# Designing a minibinder against a bacterial ubiquitin-like domain

An arginine stands out from a helix on the target, a bacterial ubiquitin-like domain-containing protein. Its long side chain offers both a surface for packing and a charged tip for hydrogen bonding, amid prolines, glutamines and lysines. The binder is a helical protein of 88 residues.

Target sequence: MENDNGKEKADKDDNKIELEFVTTGGDLTDTFPENQPLHALKRQVMQRLGLDPSQADQFTVLRDGVELDESKKLSELGLTAGTVLFIERREVVKV

Starting binder: SESPLEFGRRNQGIVARPGENPAAYEAVLEEFAQRLVAAYDAMTEEEAQDAIWEFVVITGDQHDALMDLLRAGASAEEFLAKLREILQ

Predicted structure:
């Protein structure tokens, strides 16, 4: 059945991507659904590394030093398997 | 009126710290389940997915389990039971 007009259907169960997150508090590598918004993934990773996810607005997600648009789904960010992303406090930028 | 996404966003702090106010935590989970289940038929899939992503910090497999319940027409009580199991 192809006429789900009100709701978009995920294509396949293999719509997941392996990502590595690096922070000063620890690293985490896992696979994540591509339809997950980056802001939700940020909170998930923070929680797993022992940070308070309610403080997520104080942190940014970077790829190659560039802040990613957290309102985007992972599939919309041009990520590839094994991409390394950084989660850093917004006010702790340059050394 | 307030959407399930907006309700979840307003209550993120309570859900993120269940030990600080356990009674409010339980009340917020129950209310979210009631609001989301009641609103689901009028929402897009993306809206429902986003409401859950906003409200709770869970894995993709756990998120899929909750979405499967919504798609199957589960009651708020069934959704809440699964949500409690996931967050245990």
């Amino acid at each position: 059945m192809e006429n789900d007009n009100g709701k978009e259907k995920a294509d396949k169960d293999d719509n997941k991507i392996e990502l590595e997150f690096v922070t000063t508090g620890g690293d985490l590598t896992d696979t994540f659904p591509e339809n997950q918004p980056l802001h939700a993934l940020k909170r998930q990773v923070m929680q797993r590394l022992g940070l308070d996810p309610s403080q997520a607005d104080q942190f940014t997600v970077l790829r190659d030093g560039v802040e990613l648009d957290e309102s985007k789904k992972l599939s919309e960010l041009g990520l590839t398997a094994g991409t390394v992303l950084f989660i850093e406090r917004r006010e702790v930028v340059k050394v | 009126s307030e959407s399930p996404l907006e309700f979840g966003r307003r209550n993120q702090g309570i859900v993120a710290r269940p030990g600080e106010n356990p009674a409010a935590y339980e009340a917020v989970l129950e209310e979210f389940a009631q609001r989301l289940v009641a609103a689901y038929d009028a929402m897009t899939e993306e809206e429902a997915q986003d409401a859950i992503w906003e409200f709770v910090v869970i894995t993709g497999d756990q998120h899929d389990a909750l979405m499967d319940l919504l798609r199957a027409g589960a009651s708020a009580e069934e959704f809440l039971a699964k949500l409690r199991e996931i967050l245990q």

All structures here are computed, and every gain, loss or unchanged outcome is an estimate rather than a measurement. Each mutant carries one binder swap and is compared with the incumbent, the best design so far.

At the start, binder Trp53 and Val57 meet the target around that arginine, Arg43. Binder Arg17, Glu46 and Asp61 form salt bridges with target Asp52, Lys73 and Lys16, respectively.

## Helix 3 and the surrounding positions

W53F, in helix 3, is predicted to diminish binding greatly. The tryptophan lies against target Pro33, Gln36, Pro37 and Ala40, while its backbone hydrogen-bonds to Arg43. The mutant cannot be placed reliably, which suggests that phenylalanine's smaller ring is a poor substitute on this broad patch.

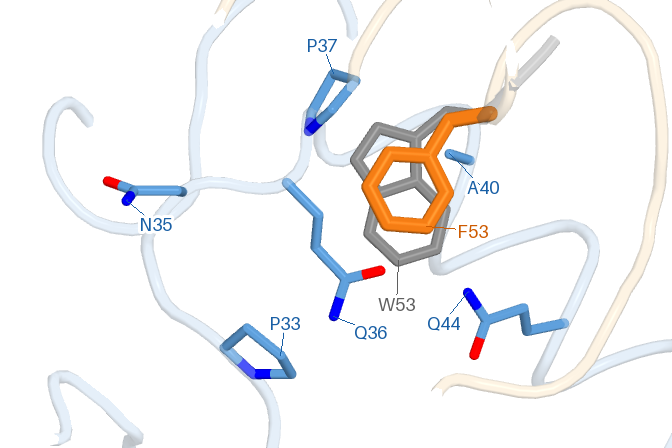
W53F beside target Pro33, Gln36, Pro37 and Ala40, with the old side chain gray, the new one orange and target residues blue. Throughout, dashed lines are the polar contacts of just the one model drawn; the text counts only contacts that most of the models share.

With Q34R, in helix 2, predicted affinity is essentially unchanged. Neither glutamine nor arginine makes lasting contact with the target, so the added charge apparently has no partner.

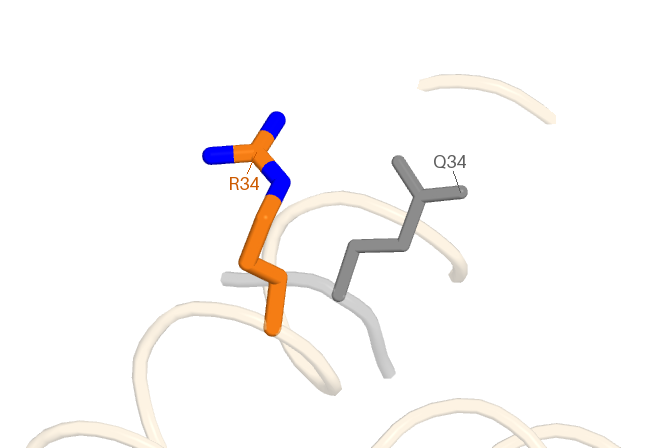
Q34R, with no target residue near enough to draw.

Predicted affinity falls sharply with E46L, in helix 3. The glutamate rests against target Lys73 and forms a salt bridge with it. Leucine cannot pair with that charge, a likely reason why no dependable binding arrangement emerges.

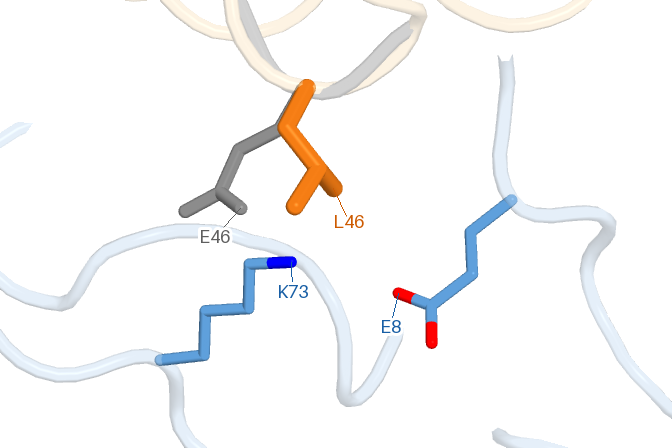
E46L laid onto the earlier design's pose, with target Glu8 and Lys73.

E46R, at the same position, is also predicted to be severely damaging. The mutant's placement is uncertain, but arginine would replace attraction to target Lys73 with repulsion between positive charges.

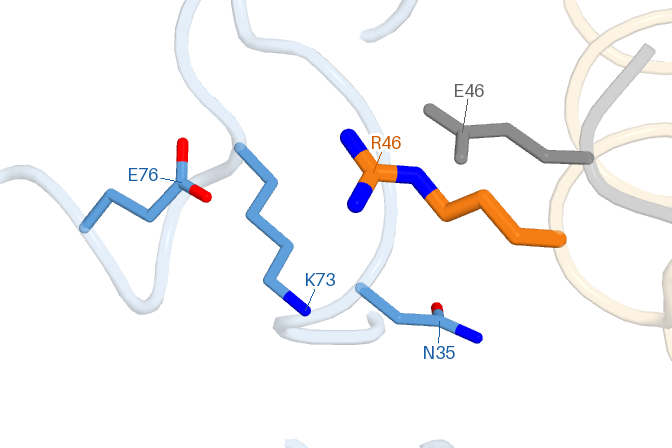
E46R with target Asn35, Lys73 and Glu76.

Q49L, one turn along helix 3, lowers predicted affinity. The glutamine only grazes target Asn35, yet the leucine mutant has no well-defined bound position. A polar amide may suit this neighbor better, though so light a contact explains little.

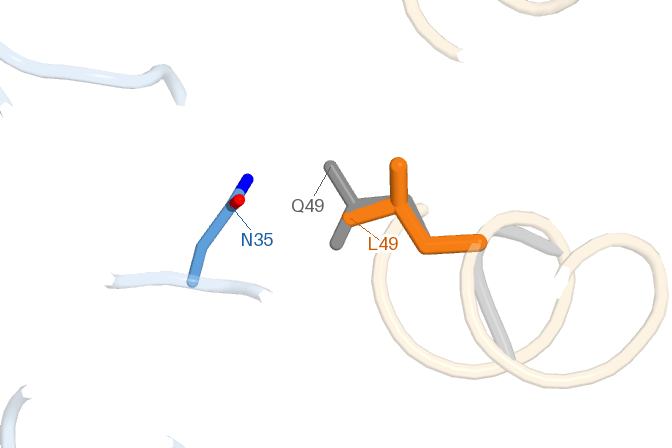
Q49L laid onto the earlier design's pose, beside target Asn35.

For V57K, in the loop after helix 3, predicted affinity is much lower. Valine nestles among target Arg43, Gln44, Gln47 and Pro53. The mutant finds no convincing fit, plausibly because lysine is too long for this space and brings positive charge close to Arg43.

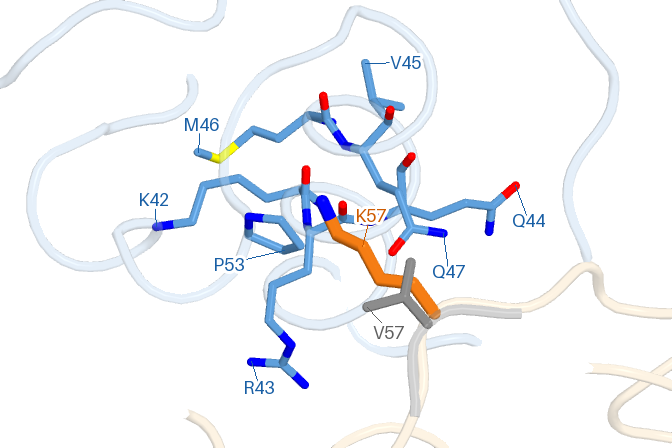
V57K laid onto the earlier design's pose, with target Arg43, Gln44, Gln47 and Pro53 among the residues drawn.

W53I is predicted to weaken binding substantially, and leaves the complex poorly determined. Isoleucine is hydrophobic, but its short, branched shape probably cannot cover target Pro33, Gln36, Pro37 and Ala40 as the flat indole does.

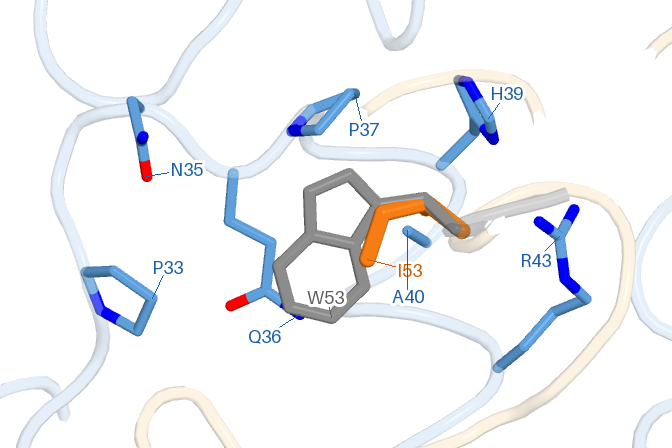
W53I laid onto the earlier design's pose, near target Pro33, Gln36, Pro37 and Ala40.

G60M, in helix 4, is predicted to diminish binding. The glycine just brushes target Pro33, and with methionine the binder's position becomes doubtful. There may be too little room here for a long side chain.

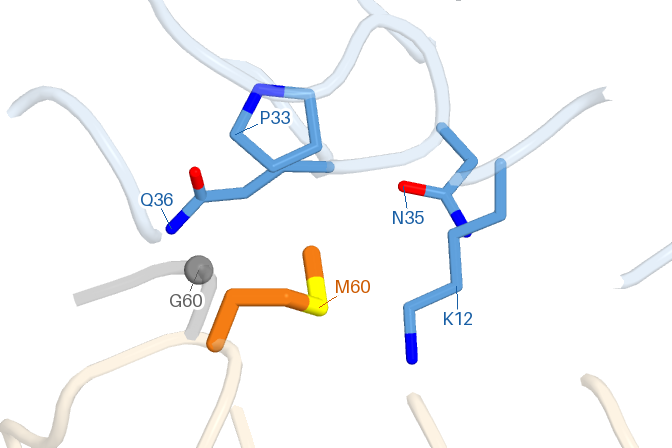
G60M with target Lys12, Pro33, Asn35 and Gln36.

Predicted affinity also falls with E46Q, though less steeply than with leucine or arginine. Glutamine keeps nearly the shape of glutamate but cannot form its salt bridge with target Lys73, and again no reliable complex results. Together, these substitutions suggest that the negative charge itself matters. The starting design remains the incumbent.

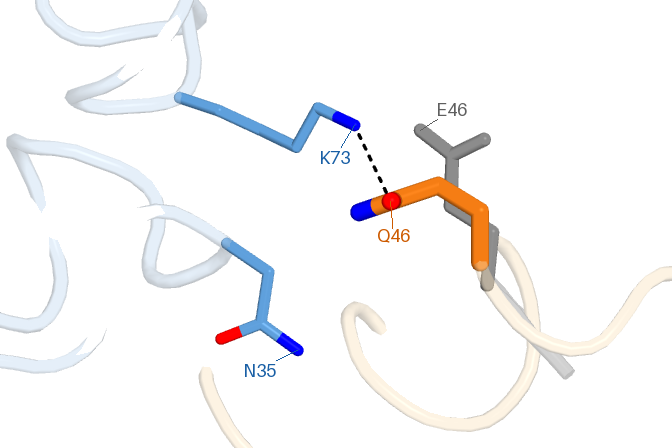
E46Q beside target Asn35 and Lys73.

## Helices 1 and 4

L5E, early in helix 1, is predicted to be tolerated, with no clear gain, and is not kept. Neither residue engages the target steadily, which probably explains why such a large change in chemistry matters so little.

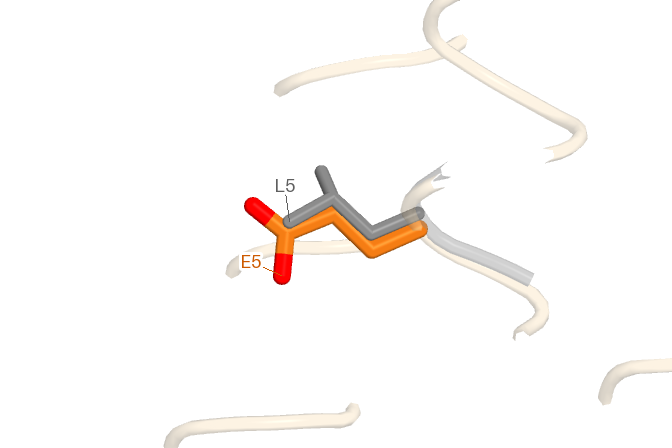
L5E, with no target residue close enough to appear.

A16L, farther along helix 1, is predicted to boost binding. Alanine makes no persistent contact, whereas leucine reaches target Pro53 and Ser54, and binder Gln12 now leans against target Arg43. The longer side chain appears to fill unused space beside the proline's nonpolar ring. This mutant becomes the incumbent.

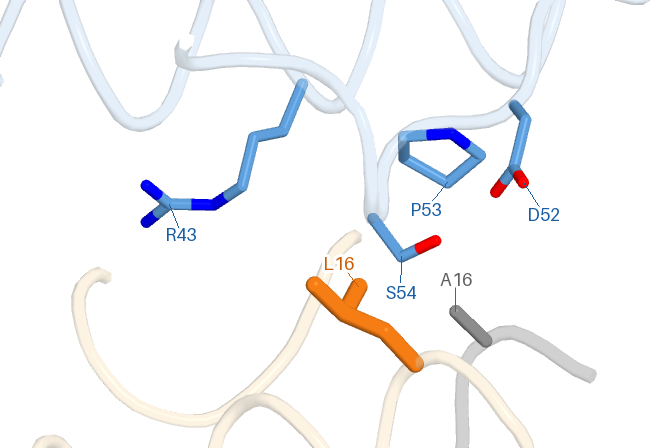
A16L with target Arg43, Asp52, Pro53 and Ser54.

With D68W, in helix 4, predicted affinity is lower. Neither side chain holds a contact with the target, but the salt bridge between binder Asp61 and target Lys16 disappears. The effect seems indirect, and the contacts do not reveal how it arises.

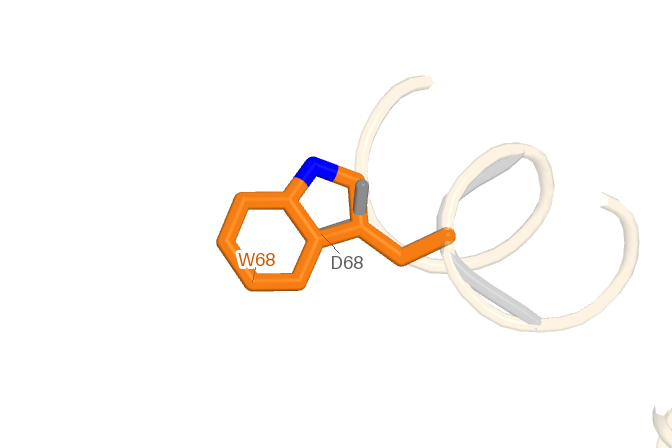
D68W with the old binder laid onto the new pose and no target residue near enough to draw.

The neighboring swap M67I leaves predicted affinity about the same and is not carried forward. Methionine and isoleucine are both hydrophobic, and neither has a steady partner on the target.

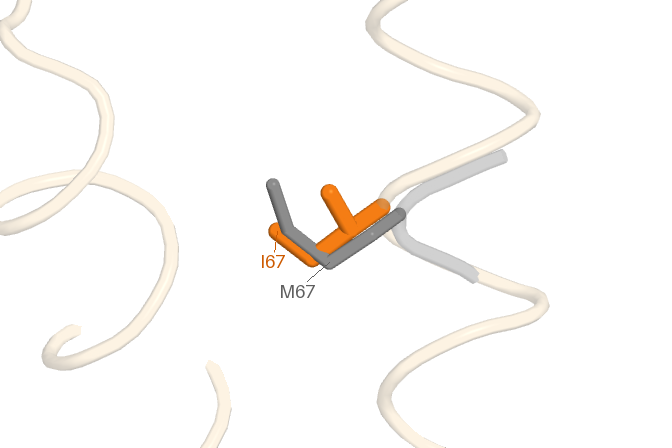
M67I, with no target residue within drawing range.

Predicted affinity rises markedly with G13Q, in helix 1. Glycine has no stable contact, but glutamine lies along target Ser54 and hydrogen-bonds to its backbone. The amide probably supplies a well-placed polar anchor next to binder Leu16, and replacing glycine may also steady the helix. The incumbent now carries A16L and G13Q.

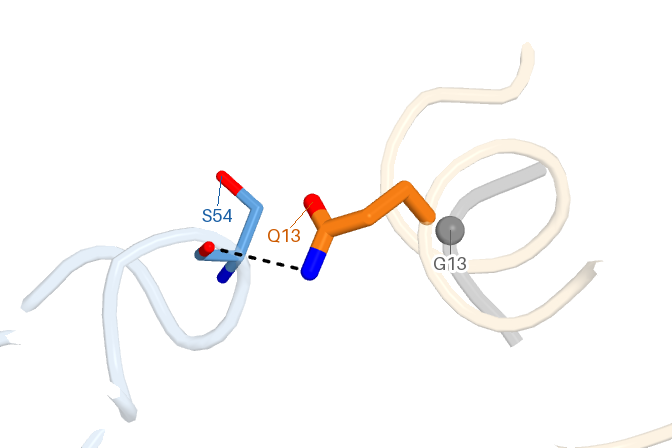
G13Q beside target Ser54.

L16F is predicted to be highly damaging. Phenylalanine still meets target Pro53 and Ser54 and also reaches Arg43. However, binder Gln12 loses its contact with Arg43, and Gln13 loses its hydrogen bond to the Ser54 backbone. The rigid ring seems to displace its neighbors, suggesting that this position favors a medium size between alanine and phenylalanine.

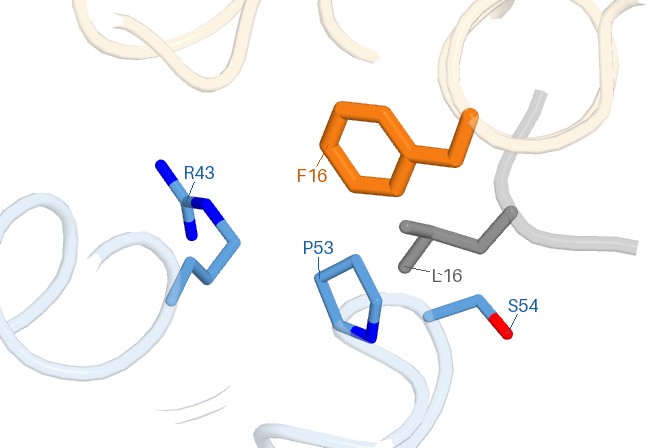
L16F with target Arg43, Pro53 and Ser54.

## Helix 3 and its adjoining loop

D50A, in helix 3, is predicted to diminish binding. In the incumbent, this aspartate forms a salt bridge with target Lys73. Alanine makes no lasting contact, and the hydrogen bond from binder Glu54 to target His39 is lost too. Both losses may contribute, and the first reinforces the case for acidic residues near Lys73.

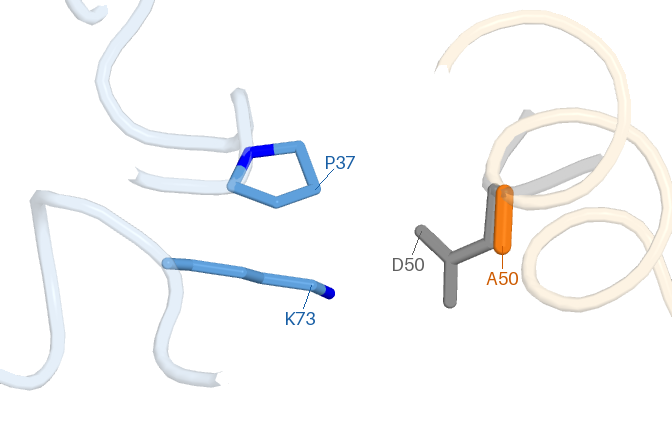
D50A with target Pro37 and Lys73.

Predicted affinity drops steeply with W53Y. Tyrosine preserves the contacts with target Gln36, Pro37 and Ala40, as well as the backbone hydrogen bond to Arg43. Elsewhere, binder Asp64 comes close to the similarly charged target Asp13. That repulsion may contribute, but the contacts hardly account for so large a loss. As with phenylalanine and isoleucine, the smaller side chain may cover the patch less well.

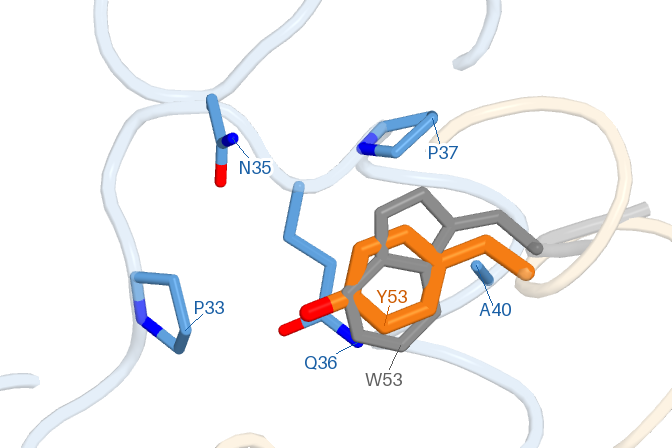
W53Y with target Pro33, Asn35, Gln36, Pro37 and Ala40.

V57T, in the loop, is predicted to be advantageous. Threonine retains valine's contacts with target Arg43, Gln44 and Gln47 and adds a hydrogen bond to Arg43. Unlike lysine, it keeps the compact, branched shape, while its hydroxyl presumably suits these polar surroundings better than a methyl group. The swap is kept.

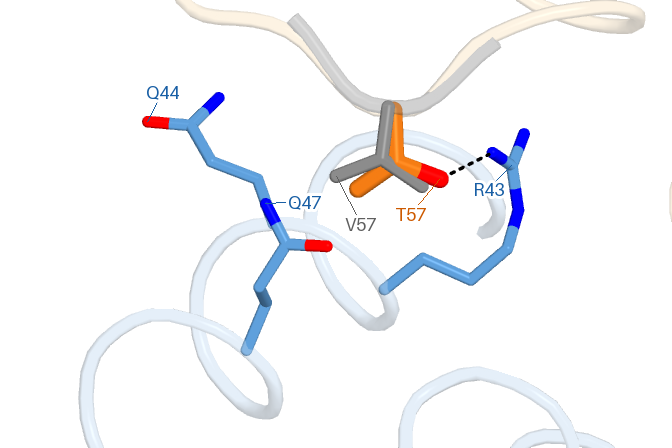
V57T with target Arg43, Gln44 and Gln47.

## The interface as a whole

The best design combines G13Q, A16L and V57T. Its predicted affinity is far higher than that of the starting binder, and its interface is modelled with confidence.

Final binder: SESPLEFGRRNQQIVLRPGENPAAYEAVLEEFAQRLVAAYDAMTEEEAQDAIWEFVTITGDQHDALMDLLRAGASAEEFLAKLREILQ

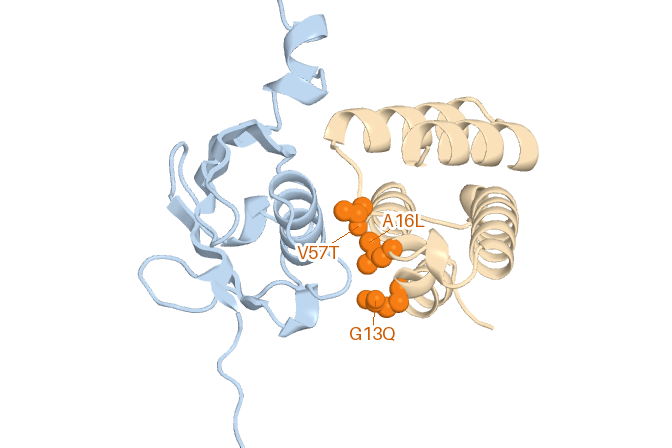
The final complex, with the target pale blue, the binder pale orange and side chains that differ from the start shown as orange spheres.

The predictions favor tryptophan at binder position 53, spread over target Pro33, Gln36, Pro37 and Ala40. Nearby, they favor a compact hydrogen-bonding threonine at 57, facing target Arg43. The backbone of the same loop also bonds to Arg43 and Gln44.

At target Pro53 and Ser54, the preferred pairing is a medium-sized aliphatic leucine at binder position 16 and a glutamine at 13 that reaches the target backbone. Target Lys73 calls for negative charge at binder positions 46 and 50, and Gln49 supplies an amide for target Asn35. Binder Arg17, Asp61 and Asp64 add salt bridges to target Asp52, Lys16 and Lys12, although no swap tests them directly.

The predictions argue against smaller side chains at binder position 53, neutral or positive residues at 46, and removal of the acid at 50. They also disfavor lysine at 57, phenylalanine at 16, leucine at 49, methionine at 60 and tryptophan at 68. What they reward is a side chain just large enough to fill the available space, with polar groups placed where the target can pair with them.